User: My target is a bacterial YdhG-like domain-containing protein, and my binder is a nanobody.

Target: MSQNFKNQNVAEVFRTYPKNIRKRLLSVRELIFKIAKTTEGVGNLEETLKWGQPSYLTPQTKSGSTIRIDQVSSEENIYALFFHCQTNLVETFRELFPKKIQFEGNRCILLNVKDPIPTKELSVCISMALTYHLEKKKKVKR

Starting design: EVQLVESGGGLVQAGGSLRLSCVASGITLKGHYLAWYRQPPGNERDWVATIGKKQTFYADSVKGRFTVSRDNAKNTLYLQMNSLEPEDTATYYCWDVEEKIWGQGTLVTVSS

In silico complex, binder last:
Amino acid sequence: MSQNFKNQNVAEVFRTYPKNIRKRLLSVRELIFKIAKTTEGVGNLEETLKWGQPSYLTPQTKSGSTIRIDQVSSEENIYALFFHCQTNLVETFRELFPKKIQFEGNRCILLNVKDPIPTKELSVCISMALTYHLEKKKKVKR
Amino acid sequence: EVQLVESGGGLVQAGGSLRLSCVASGITLKGHYLAWYRQPPGNERDWVATIGKKQTFYADSVKGRFTVSRDNAKNTLYLQMNSLEPEDTATYYCWDVEEKIWGQGTLVTVSS
Repeated sequence: MSQNFKNQNVAEVFRTYPKNIRKRLLSVRELIFKIAKTTEGVGNLEETLKWGQPSYLTPQTKSGSTIRIDQVSSEENIYALFFHCQTNLVETFRELFPKKIQFEGNRCILLNVKDPIPTKELSVCISMALTYHLEKKKKVKR
Repeated sequence: EVQLVESGGGLVQAGGSLRLSCVASGITLKGHYLAWYRQPPGNERDWVATIGKKQTFYADSVKGRFTVSRDNAKNTLYLQMNSLEPEDTATYYCWDVEEKIWGQGTLVTVSS
């Protein structure tokens, strides 16, 4: 609601989601922008489509790994945040929040519309993704 | 040898305060995501707080009462716990997200 769409192709994808899924995905979208704005070293996000999915990149700083979001099953009220398979992000998230957050493989966080968004825990996960390469850049310099 | 060692636990009355410390040896904590967890008696380990580079995150149950911080010069993670309630009774653990290691825990008991 508070973050306007600058990429109309992404806006159109959000319009096509079933209403309850769209409401949840918009809330996650707002959280991604909020965390990016409040996390040093991330810079401005690029919102685009990757594989038809709303995707959030850090091209200014190259600090993060791409976050994608999408519905998984409108029939089962499932939506997700997807993370790059070559990162250890989902593995790490599972160790951080083994009960509070559901995962599929090393690929994504699974969420159900029927459950409240675990905003505090999800904020940690988003922050880690958006700073993923910032941590690695520091390792390389050392 | 890599270790995280928690300290500062003890018995405190409701409304009181404690400061927990987690001292690392064999690794450098600077720049790492670090977390505090707690395990109430007979229950699962629950997330309490996480500190990243310059941003902190708190579980709803402790927001406004607990503050996580770090001192890079002392290689130490802290948890300042104020306005303690009996529900805060637990063994508190620190965890280094990057190194994937746990401390051994420190017991906090809050009496009514």

How does this design sit?

Reply: Its Y33, W47 and F57 lie along the target helix spanning K120 to T131. On one side, binder Q55 hydrogen-bonds to target T38 and T39. On the other, binder Y37 meets target L96, and binder K100 forms salt bridges with target E91 and E95. Numbering is sequential along each chain, with no antibody scheme. All structures and binding changes here are computed, not measured.

User: Does K30L/Y33M make a better or a worse binder?

Reply: A far worse one, by prediction. In CDR1, K30 has no stable partner, but Y33 hydrogen-bonds to target S127 and T131 and rests on M128. Losing its ring and hydroxyl may be the cost, though the swaps come together and the variant cannot be placed reliably.

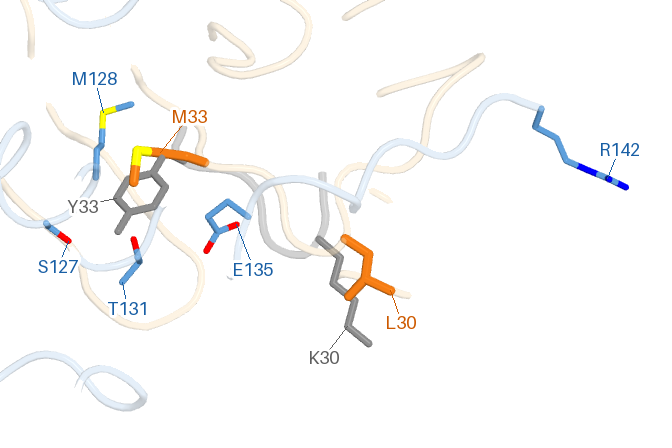
K30L/Y33M near target S127, M128 and T131, with old side chains gray, new ones orange and target residues blue. In every panel, a dashed line is a polar contact in that particular model; the text goes by what most predictions agree on, which may be fewer bonds.

User: Does T50L leave binding intact?

Reply: No, it impairs predicted binding. T50 in CDR2 sits against target V124. The larger leucine might crowd that spot, but there is no dependable pose to check.

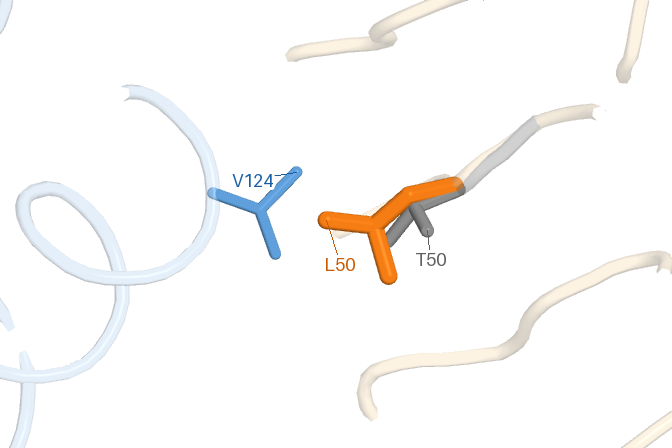
T50L laid onto the earlier design's pose, beside target V124.

User: Is the starting design improved by L29F?

Reply: It appears so: predicted binding is far better, making this the running best. Neither side chain at this CDR1 position steadily touches the target. Elsewhere, binder K54 stops packing against target E40, and binder Q55 loses its hydrogen bond to target T39. The contacts don't explain the gain.

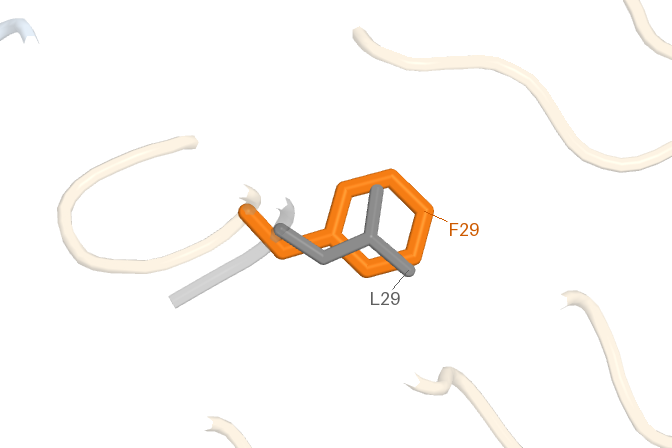
L29F, with no target residue close enough to draw.

User: Is adding H32Q/Y33W a favourable change?

Reply: Yes, it is predicted to be, and both swaps join the running best. In CDR1, Q32 gives up histidine's faint contact with target K136 to K138. Binder W33 loses tyrosine's hydrogen bonds but still lies against target S127 and M128. A broader ring may suit that surface, though neither swap is tested alone.

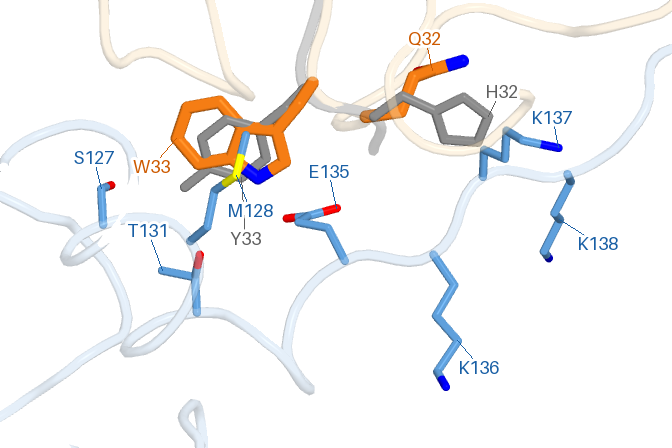
H32Q/Y33W near target S127, M128, T131 and K136 to K138.

User: Might G31V/F57L/V97S bind more poorly?

Reply: Yes, far poorer binding is expected. Beforehand, binder G31 grazes target E135, F57 in CDR2 covers target S123, V124 and S127, and V97 in CDR3 meets target M128. Shrinking the latter two side chains could cost nonpolar packing, but the variant's placement is uncertain.

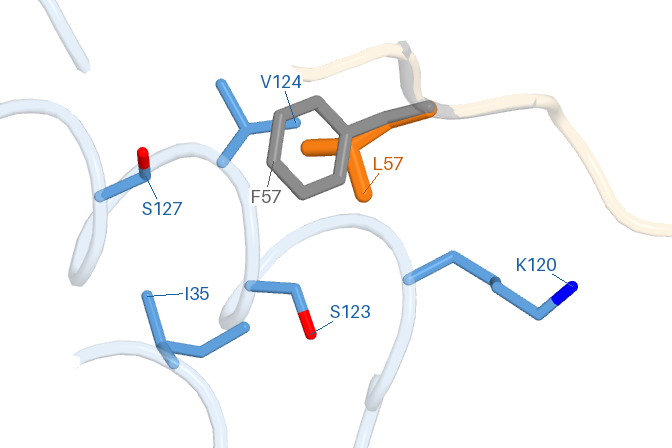
F57L laid onto the earlier design's pose, near target S123, V124 and S127.

User: Is the binder better or worse with K54L/F57W/Y58N?

Reply: Far worse, the model says. Within CDR2, L54 touches target E40 but cannot keep lysine's salt bridge, and W57 no longer covers target S127. Binder N58 gains a backbone hydrogen bond to target K120, while binder Q55 shifts its hydrogen bonding from target S127 to T38 and T39. The losses plausibly outweigh the gains.

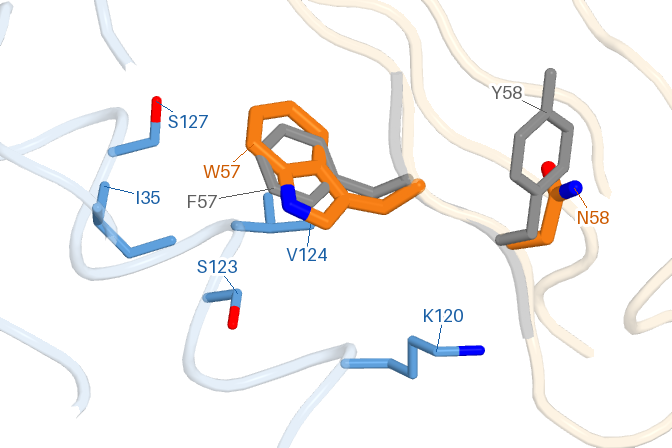
F57W/Y58N near target K120, S123, V124 and S127.

User: Does G52Y/V97L/K100R leave binding intact?

Reply: Yes, and predicted binding improves, so this becomes the running best. Y52 in CDR2 reaches target T131, where glycine offers no side chain. In CDR3, L97 only brushes target T92 and M128. Binder R100 keeps the salt bridge to target E95 and trades the one to E91 for a hydrogen bond to T92.

The pose also shifts: binder Q55 regains hydrogen bonds to target T38 and T39, while salt bridges to target E40 and K99 disappear. The added ring and arginine's reach may help, but no single swap can take the credit.

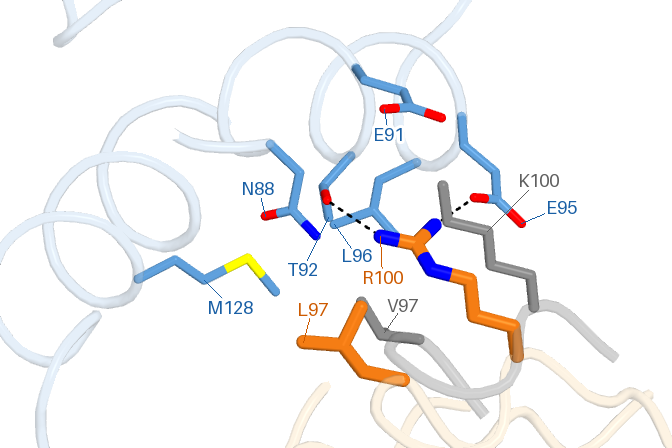
V97L/K100R near target E91, T92, E95 and M128.

User: Is this binder improved by W33Y/E98D?

Reply: It appears not; predicted binding worsens sharply. Binder W33 rests on target S127 and M128, whereas E98 in CDR3 has no lasting contact. That suggests the smaller ring is a cost, but no reliable pose emerges, and D98 could also disturb its loop.

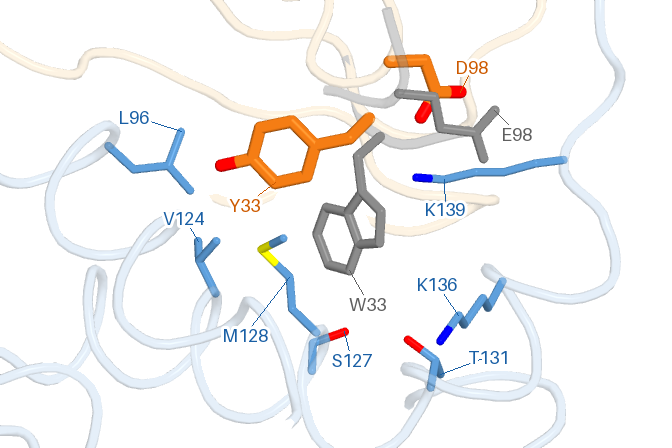
W33Y/E98D near target S127, M128 and T131.

User: Is Q55Y/R100K favourable?

Reply: No, it is predicted to be strongly unfavourable. Q55 in CDR2 hydrogen-bonds to target T38, T39 and S127. Tyrosine stays against T39 but bonds to the target's E40 backbone instead. Binder K100 retains the salt bridge to target E95 without arginine's bond to T92. Both swaps remove polar links that probably matter.

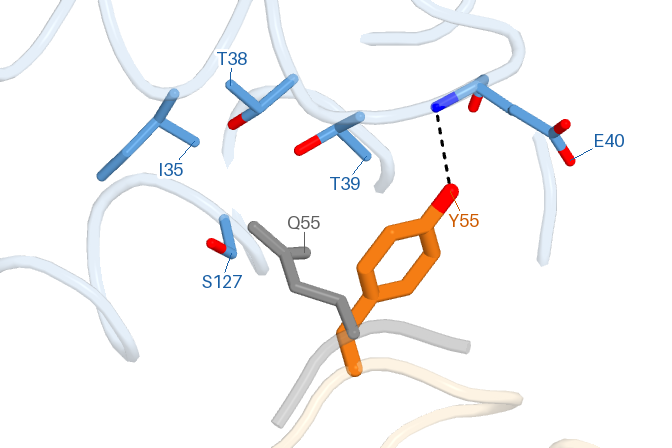
Q55Y near target T38, T39, E40 and S127.

User: Might T50L/F57I/E99S bind more poorly?

Reply: Yes, much poorer binding is expected. Binder L50 packs against target V124, so leucine can fit here, but binder I57 merely skims the helix that phenylalanine covers. Binder Q55 also loses its hydrogen bonds, while position 99 in CDR3 stays without a steady partner. The missing ring is a likely contributor.

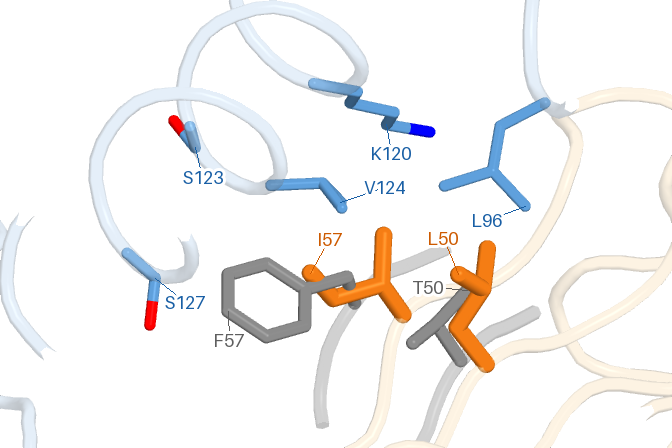
T50L/F57I near target S123, V124 and S127.

User: Does F57H alone make a better or a worse binder?

Reply: A far worse one in the prediction. Histidine keeps contact with target S123 and V124 but loses S127, and binder Q55 lets go of target T38. This step isolates position 57, suggesting that a smaller, more polar ring suits this patch poorly.

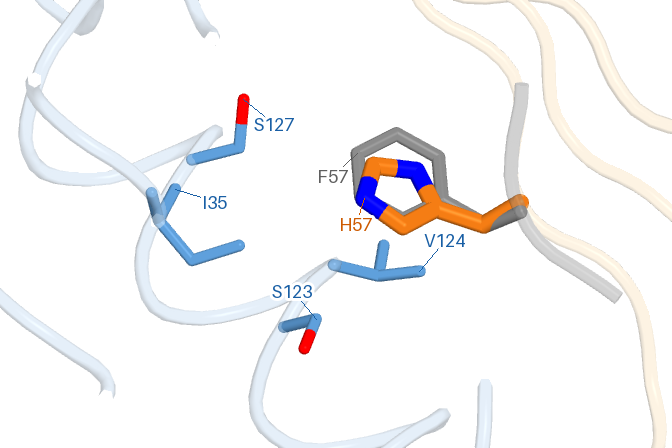
F57H near target I35, S123, V124 and S127.

User: Does F57I/L97I/E98R leave binding intact?

Reply: No, it greatly impairs modelled binding. Binder I57 gains target K120 but loses S127, and binder Q55 again loses target T38. In CDR3, I97 settles against target L96, and R98 lightly touches the target around M128 and E135. These additions apparently cannot make up for the losses.

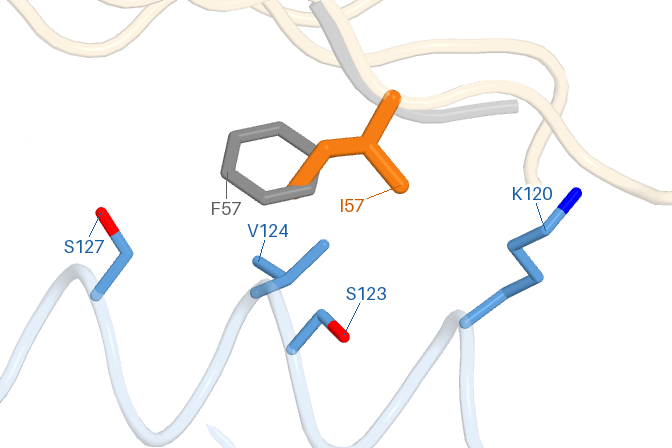
F57I near target K120, S123, V124 and S127.

User: Is the running best improved by K53N/Q55Y/W95M?

Reply: It appears not; computed binding falls steeply. Position 53 in CDR2 makes only glancing contact either way. Binder Y55 again exchanges glutamine's hydrogen bonds for a link to the target's E40 backbone. In CDR3, W95 lies against target L96, whereas methionine meets target E95. Losing either the polar network or that hydrophobic pairing could hurt.

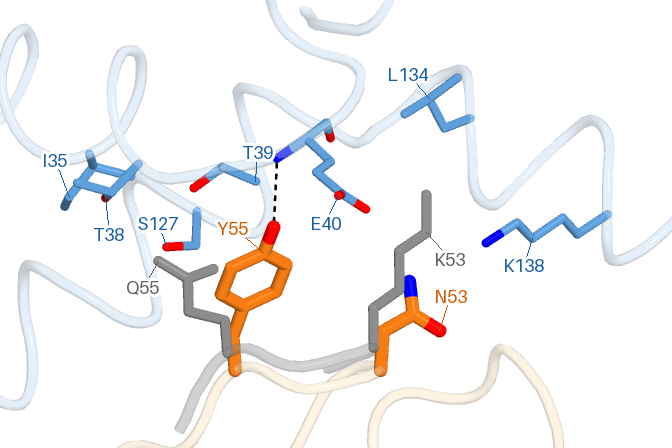
K53N/Q55Y near target T38, T39, E40, S127 and K138.

User: Is Q55N/R100Y a favourable change?

Reply: No, the prediction is very unfavourable. The binder's shorter N55 bonds to the target's T38 backbone but loses the hydrogen bonds to T39 and S127. Binder Y100 leans on target E95 with no charge to pair with it and no bond to T92. Reach and charge may both count.

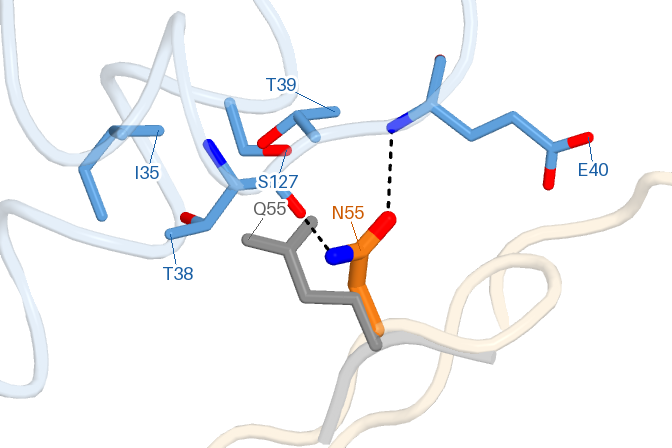
Q55N near target T38, T39 and S127.

User: Might W95I/R100S bind more poorly?

Reply: Yes, far poorer binding is expected. Binder I95 loses tryptophan's packing against target L96. Binder S100 hydrogen-bonds to target E95 but gives up the salt bridge and the link to T92. The smaller side chains probably loosen CDR3's hold on this helix.

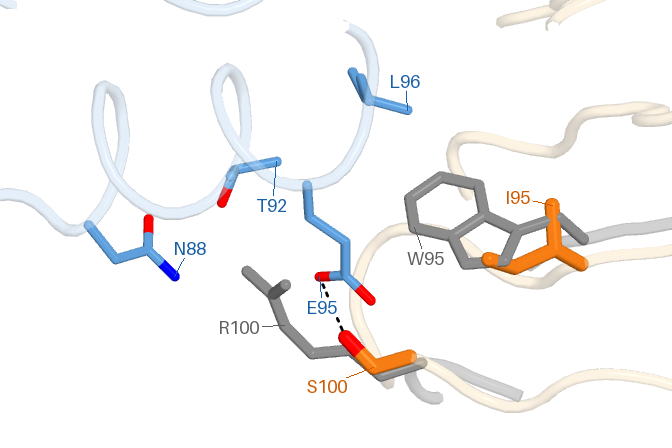
W95I/R100S near target T92, E95 and L96.

User: Is the binder better or worse with E99D?

Reply: Neither; predicted binding stays comparable, and the running best is unchanged. This CDR3 swap keeps the charge, and neither residue holds a steady target contact, which fits the result.

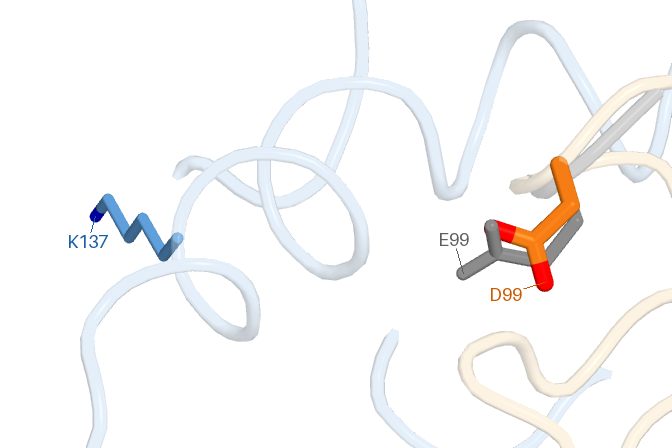
E99D near target K137.

User: Which design is best overall?

Reply: The one carrying L29F/H32Q/Y33W/G52Y/V97L/K100R. It is predicted to bind far better than the start, with a confidently modelled interface.

Final design: EVQLVESGGGLVQAGGSLRLSCVASGITFKGQWLAWYRQPPGNERDWVATIYKKQTFYADSVKGRFTVSRDNAKNTLYLQMNSLEPEDTATYYCWDLEERIWGQGTLVTVSS

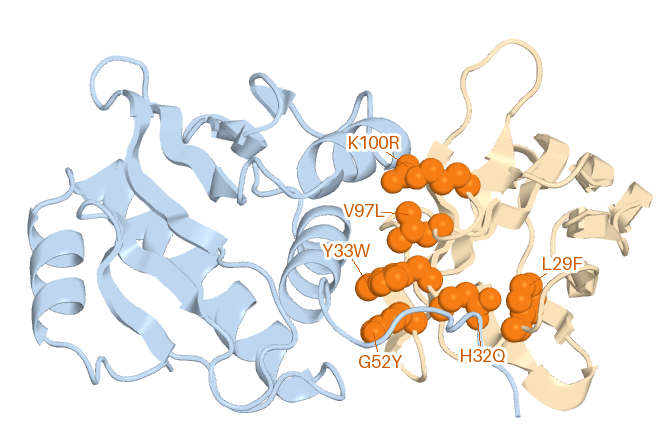
The final complex, with the target pale blue, the binder pale orange and side chains that differ from the start as orange spheres.

User: What does this target want from a binder?

Reply: The predictions favour aromatic packing along the target's K120 to T131 helix, supplied by binder W33, W47, Y52 and F57. The case is clearest for F57: histidine alone is much worse, as is every combination with leucine, isoleucine or tryptophan there.

Beside that patch, they favour glutamine's long amide at binder 55 for target T38, T39 and S127, tryptophan at binder 95 for target L96, and arginine at binder 100 for target T92 and E95, all inferred from combined swaps. Binder F29 helps without steady contact. Framework Y37, W47 and D60 also carry the interface, the last pairing with target K120, but no step tests them.

The predictions argue against shrinking the interface rings, replacing binder Q55 with a shorter or bulkier side chain, or removing the positive charge facing target E95.